A lone lysine is the only charged residue in a patch of mostly nonpolar and small polar side chains, set largely on the target's β-strands. The target is a CopG family transcriptional regulator from the Parcubacteria group, possibly just one domain of it, and the binder is a 90-residue helical minibinder. Every structure and binding effect described here is computed, not measured.

Target sequence: MDKVHLATITILIKDRQSHAKDVNQLLTDNGHLIMARLGVNVQKSCVEHCTGLITIAVEATATEISRLTKELDDLYGIVAKSSVVTD

Starting binder: SMTTKELLEEAIKYLEKFKDMKPSEVDKEDFYELVNYIWSFLKDYGFDSEDAFKLAGLVVLLEYFYQKNDPEKFKIVIEALLKAVKKLKQ

Modelled complex:
């Protein structure tokens, strides 16, 4: 059984109106790994092309963290990066 | 308004204060002041580097374990945040 880590995946959505649906679907499909999710507005005032930020906390193996991060990062208009908190 | 360096300096002061405290001992107003300093820094600093993504993730985790009143995880995340913020200040 592979070691489970506490980690974060932070997801930048460069045009949240256009791209949030794909992110939300992928997070729903991987809900068993996700312990917490927070959406944050990184721009004070935004009319169009609004940048969104979602941070998720996961408890998962290194392989699962890397796979989910890559699947998110591969989405059009999405940057996703992970950070392992516990070894 | 505060510079990015000043925001990080204030965040470090709060993190140093909290590192020896349980979540239940951390005043709610003080806690969210720390959270606000970090988000203000991130809004100015931007998300062009992995360090910014890491900092955002850690502050979300800190708030989660603060609200859950989990002293073990709270301490782990405080220490990780302190390291990350100090790296960014340098």
């Amino acid at each position: 059984m592979d070691k489970v880590h506490l980690a974060t995946i932070t997801i930048l959505i460069k045009d949240r109106q256009s791209h949030a649906k794909d992110v939300n679907q992928l997070l729903t499909d991987n809900g068993h790994l996700i312990m917490a999710r927070l959406g944050v507005n990184v721009q004070k005032s935004c009319v169009e092309h609004c940048t969104g930020l979602i941070t998720i906390a996961v408890e998962a193996t290194a392989t699962e963290i890397s796979r989910l991060t890559k699947e998110l990062d591969d989405l059009y208009g999405i940057v996703a990066k992970s950070s392992v908190v516990t070894d | 308004s505060m510079t990015t360096k000043e925001l990080l300096e204030e965040a470090i002061k709060y993190l140093e204060k909290f590192k020896d405290m349980k979540p239940s001992e951390v005043d709610k107003e003080d806690f969210y002041e720390l959270v606000n300093y970090i988000w203000s820094f991130l809004k100015d600093y931007g998300f062009d580097s992995e360090d910014a993504f890491k900092l955002a993730g850690l502050v979300v985790l800190l708030e989660y374990f603060y609200q859950k009143n989990d002293p073990e995880k709270f301490k782990i995340v405080i220490e990780a945040l302190l390291k990350a913020v100090k790296k960014l200040k340098q």

The binder's helix 3 supplies most of the starting interface. Its E50 forms a salt bridge with target K81, and F53 lies against target T10, L12, V79 and K81. Further along, V60, L61, Y64 and F65 cover a stretch that includes target L6, T8, M35, L38 and T55. Binder W39 (helix 2), F47 (a loop), and K73 and I76 (helix 4) add flanking contacts. All mutations are in the binder, and each trial builds on the best design so far, called the working design.

## Trial 1

Binding under K43→R/D48→V is predicted to be roughly preserved. In helix 2, K43 only grazes target N41, whereas arginine hydrogen-bonds to its backbone. Loop position 48 makes no lasting contact either way, and binder K73 leaves target L6. The new bond brings no evident net gain, so the starting binder remains the working design.

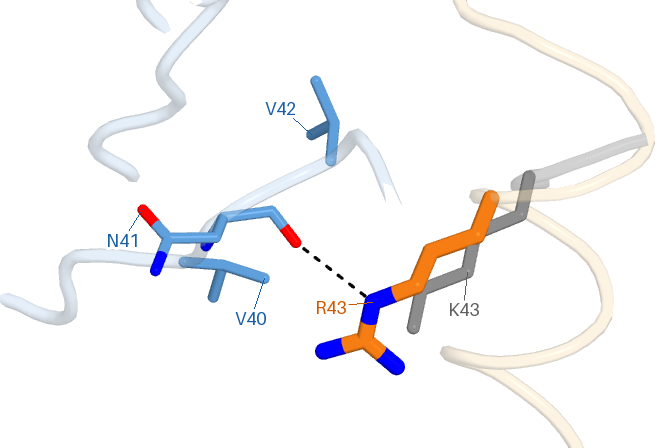
K43→R near target V40, N41 and V42, with the old side chain gray, the new one orange and target residues blue. In every panel, a dashed line is a polar contact in that particular model; only those that persist from model to model count as bonds in the text.

## Trial 2

Adding E50→D/F53→Y should make binding tighter. In helix 3, the shorter aspartate keeps the salt bridge to target K81. Tyrosine keeps phenylalanine's packing on target T10, L12, V79 and K81, along with the backbone hydrogen bond to T10. These unchanged contacts do not explain the gain, and neither mutation is isolated. Both enter the working design.

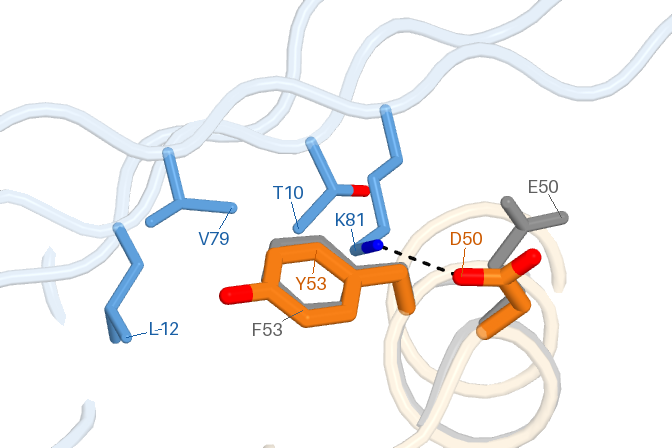
E50→D and F53→Y beside target T10, L12, V79 and K81.

## Trial 3

D50→Q/V77→M yields a much looser binder in the prediction. Glutamine still touches target K81 but gives up the salt bridge, hydrogen-bonding instead to the backbone of target S82. In helix 4, methionine settles on target V85, which V77 only brushes, while binder L61 loses that contact. The missing charge pair is a plausible cost, though methionine may contribute.

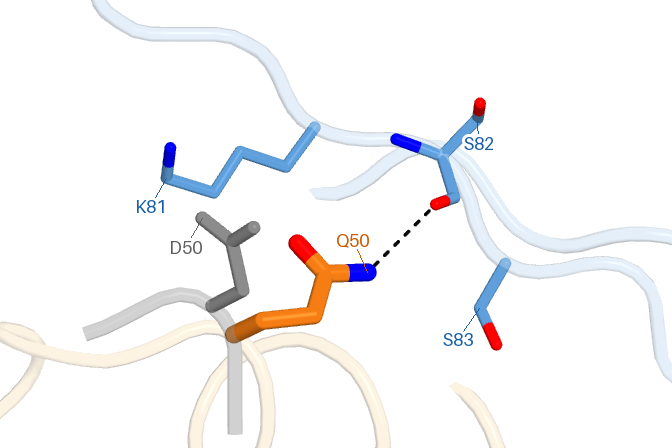
D50→Q with target K81, S82 and S83.

## Trial 4

The Y53→V/V77→I variant is modelled as a far worse binder than the working design. Valine retains target T10 and K81 but loses L12, V79 and the backbone hydrogen bond. Isoleucine gains packing on target V85. A short, branched side chain probably cannot span the surface that the ring covers.

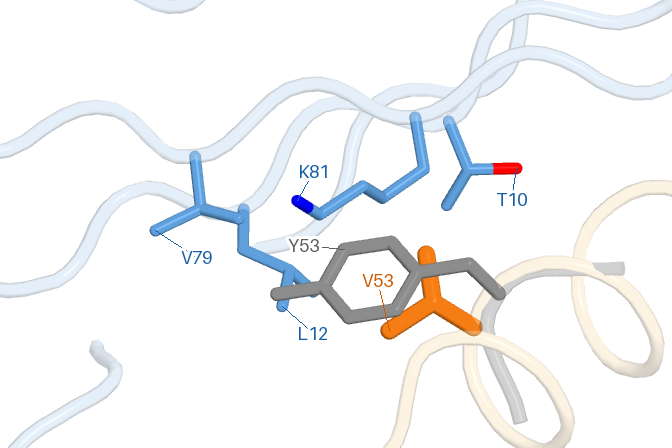
Y53→V against target T10, L12, V79 and K81.

## Trial 5

Predicted binding after A56→G/V60→L is weaker. In helix 3, A56 lightly touches target T10, L53 and T55, while glycine grazes only T55. Leucine contacts target L38 and T55, just as valine does. Elsewhere, binder Y64 shifts from target M35 to L38, F47 gains target V42, and L61 loses target V85. Glycine may loosen the helix, but the two effects cannot be separated.

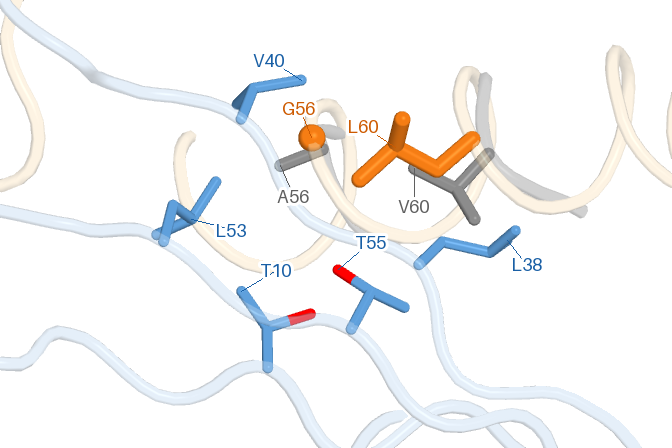
A56→G and V60→L near target T10, L38, L53 and T55.

## Trial 6

If A56→N/L61→V is tested, it should come out far behind the working design. Asparagine makes the same faint contacts as alanine. L61 reaches target L6, T8 and V85, but valine keeps only T8. Binder W39 and F47 both lose target L53, and Y64 loses target M35. A new salt bridge between binder K73 and target E59 apparently cannot offset so much lost nonpolar packing.

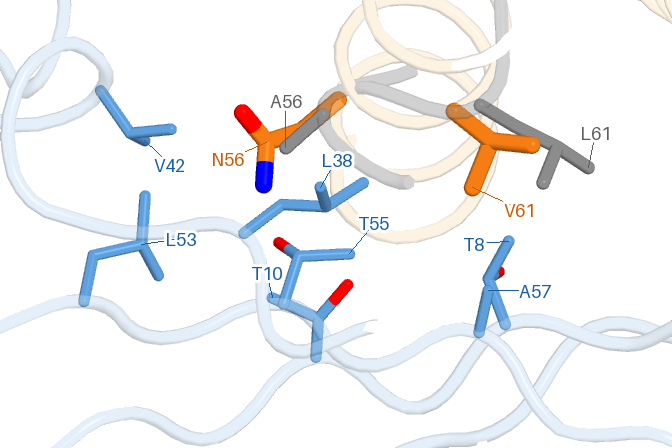
A56→N and L61→V with target T8, T10, L53 and T55.

## Trial 7

Binding under F47→A/Y53→F is predicted to be severely impaired. No reliable bound arrangement emerges, so the new contacts are unknown. In the working design, loop residue F47 rests on target L12 and L53. Since the starting binder docks with phenylalanine at 53, stripping the ring from 47 is the likelier cause.

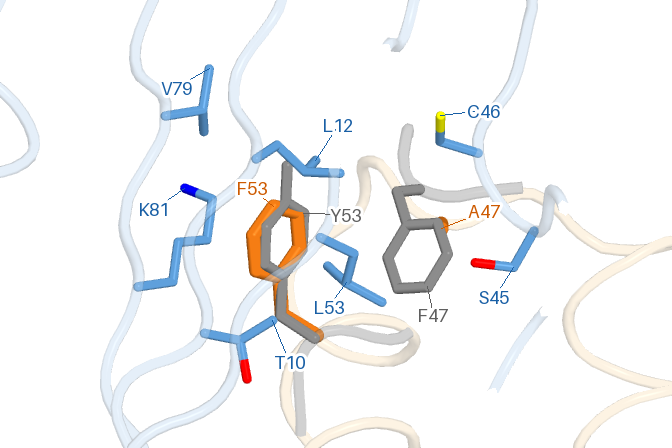
F47→A and Y53→F near target T10, L12, L53 and K81.

## Trial 8

Adding W39→F/Y53→A should make binding much weaker. The model cannot place this binder with confidence. Phenylalanine shrinks the ring that meets target L53, and alanine removes the one spread over target T10, L12, V79 and K81. The latter seems the greater loss, although it is not tested alone.

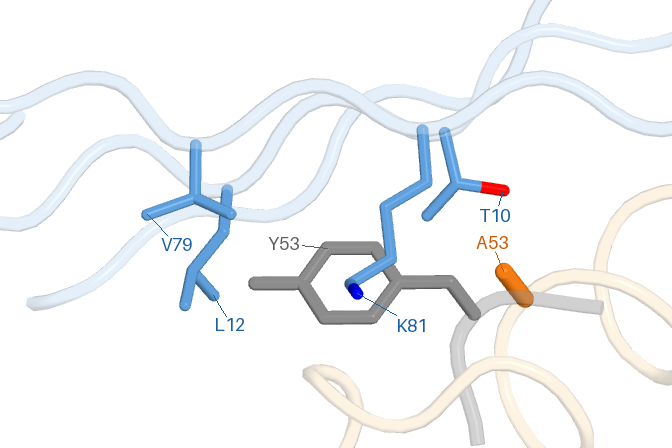
Y53→A facing target T10, L12, V79 and K81.

## Trial 9

A56→L alone yields a far looser binder in the model. Leucine presses on target L53, which alanine only skims, but binder W39 loses its contact there and Y53 loses its backbone hydrogen bond to target T10. Binder K73 gains a salt bridge to target E59. The added bulk seems to displace neighbouring contacts, suggesting little spare room at 56.

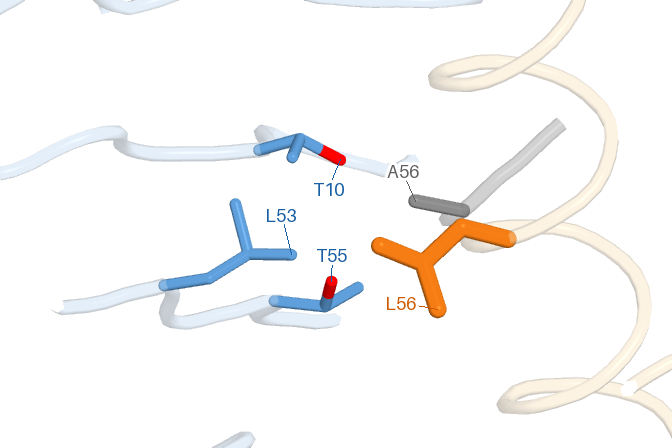
A56→L among target T10, L53 and T55.

## Trial 10

The Y53→Q/K73→F variant is expected to bind far worse than the working design. Its position on the target is uncertain. Glutamine offers no flat ring for the surface around target L12 and V79, while phenylalanine replaces the helix 4 lysine that leans on target L6. Either change could be responsible.

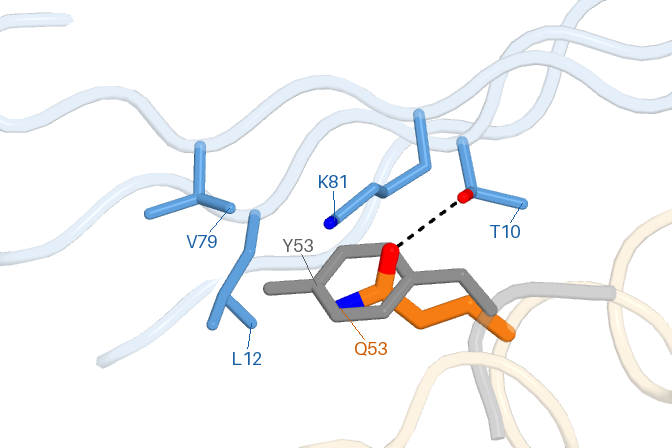
Y53→Q beside target T10, L12, V79 and K81.

## Trial 11

Computed binding after F47→K/V77→E is much weaker. No dependable complex is found. Both mutations put a charge beside nonpolar surface: F47 lies on target L12 and L53, and V77 sits at the fringe of target V85. Shielding unpaired charges from water is costly, which may explain the result.

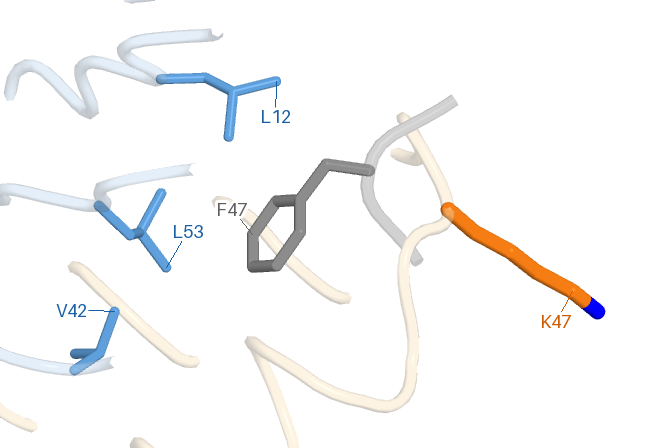
F47→K near target L12, V42 and L53.

## Trial 12

If L58→P is tested, it should fall far behind the working design. L58 rests against target V85, and with proline the model finds no convincing way to dock. Proline lacks the backbone NH that a helix needs, so it probably distorts helix 3, which carries most of the interface.

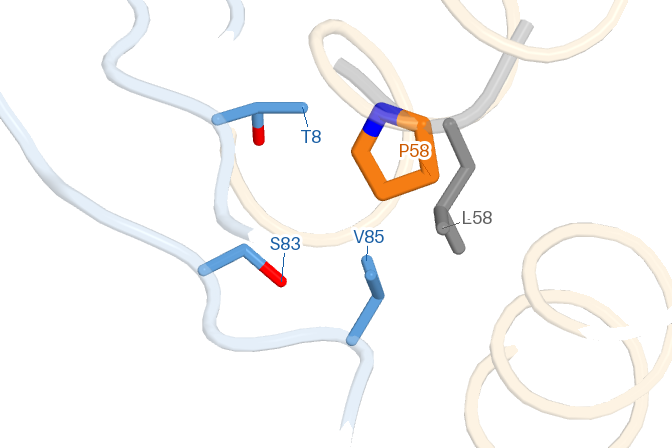
L58→P with target T8, S83 and V85.

## Trial 13

Binding under W39→F/A56→P is predicted to be heavily impaired. Phenylalanine contacts target L38 in place of L53, and proline sits against target T55. Binder Y53 loses target L12 and V79, while V60 trades target T55 for A36. These shifts would fit a proline disturbing helix 3, though the smaller ring at 39 may share the blame.

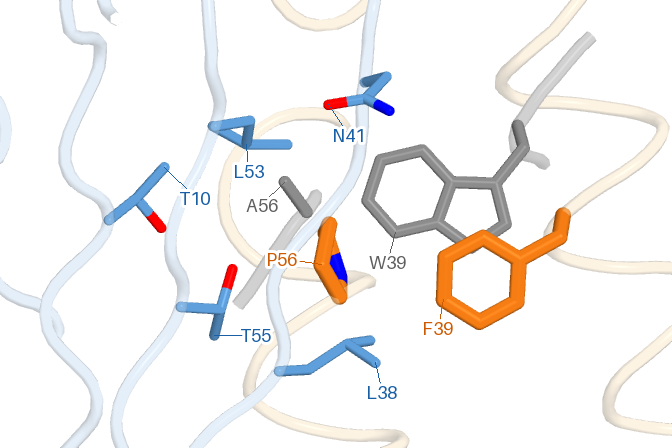
W39→F and A56→P near target T10, L38, L53 and T55.

## Trial 14

Adding K54→H/L61→I should make binding weaker. In helix 3, histidine keeps lysine's packing on target S83 and adds a hydrogen bond to it. Isoleucine holds target T8 and V85 but exchanges L6 for A57. Like valine, it branches close to the backbone and may fit here less well than leucine, although neither is tested alone.

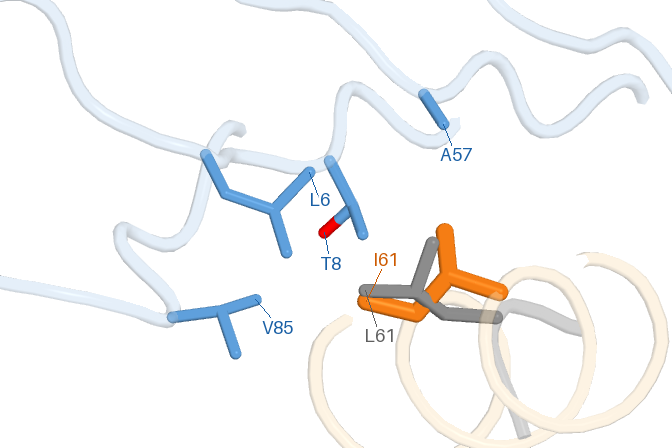
L61→I against target L6, T8, A57 and V85.

## Trial 15

Y53→K/L58→V yields a much looser binder by prediction. The docking is too uncertain to read new contacts. Lysine replaces the ring with a positive charge near target K81, where repulsion is plausible. Valine shortens the side chain that meets target V85 and is less suited to a helix.

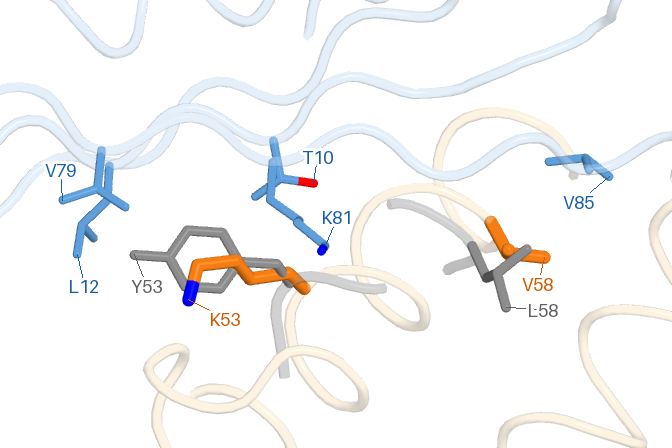
Y53→K and L58→V with target T10, L12, V79, K81 and V85.

## Trial 16

The K43→R/A80→K variant is predicted to bind better than the working design. Neither original residue holds a steady contact. Arginine merely grazes target V42, but the helix 4 lysine lays its chain along target V85 and hydrogen-bonds to that residue's backbone. K43→R brought no gain alongside D48→V, so K80 is the likelier contributor, though it is not isolated. Both are carried forward.

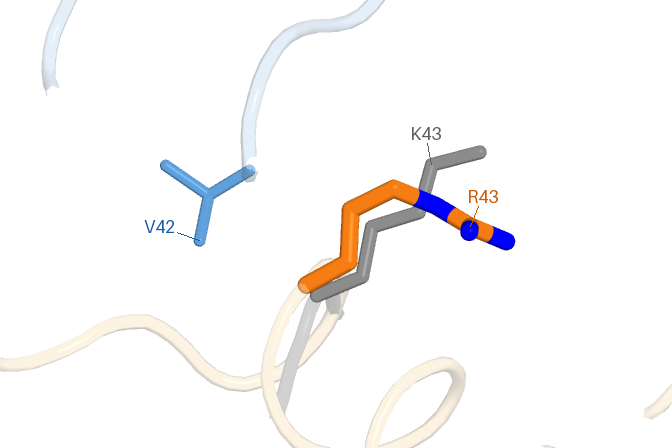
K43→R beside target V42.

## Trial 17

Modelled binding after V60→M is stronger. Methionine keeps valine's contacts with target L38 and T55 and extends to target V40 and L53. Binder D50, Y64 and K73 gain packing on target K81, L38 and L6 respectively, while F47 loses target L12 and L61 loses target L6 and A57. The long, flexible side chain seems to cover nonpolar surface that neither valine nor leucine reaches. M60 joins the working design.

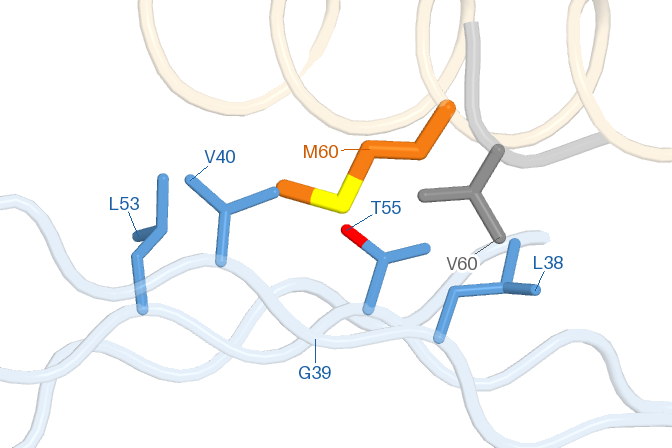
V60→M with target L38, G39, V40, L53 and T55.

## What this target wants

The best design carries K43→R/E50→D/F53→Y/V60→M/A80→K. It is predicted to bind far better than the starting binder, with a confidently modelled interface.

Final binder: SMTTKELLEEAIKYLEKFKDMKPSEVDKEDFYELVNYIWSFLRDYGFDSDDAYKLAGLVMLLEYFYQKNDPEKFKIVIEKLLKAVKKLKQ

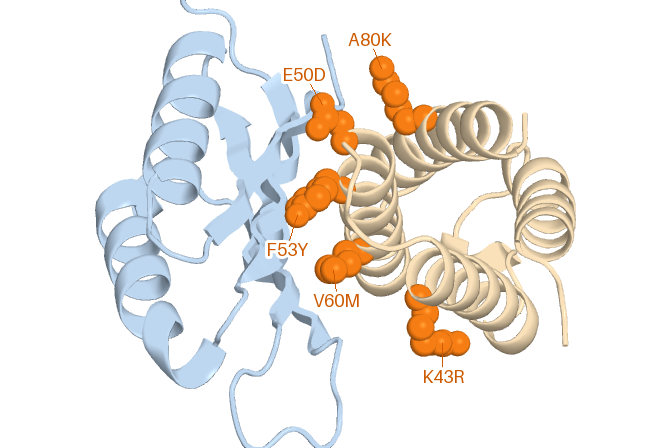
The final complex, with the target pale blue, the binder pale orange and side chains that differ from the start as orange spheres.

The predictions favor an intact helix 3 laid against the target's strands. They favor an acidic residue at binder position 50 to pair with target K81, and an aromatic ring at 53 to cover target T10, L12 and V79. Position 56 does best as alanine, 60 as methionine reaching across target L38, V40, L53 and T55, and 61 as leucine on target T8 and V85.

Around that core, the favored design keeps W39 and F47 on target L53, Y64 and F65 around target M35, K73 on target L6 and I76 on target T86. Lysine at 80 adds packing and a hydrogen bond at target V85.

The predictions disfavor proline in helix 3 and bulk at 56. Less certainly, because those mutations come in pairs, they disfavor losing the rings at 47 or 53, neutralizing 50, and placing valine or isoleucine at 61. A new hydrogen bond or salt bridge is no assurance of a predicted gain, especially when nonpolar packing is lost with it.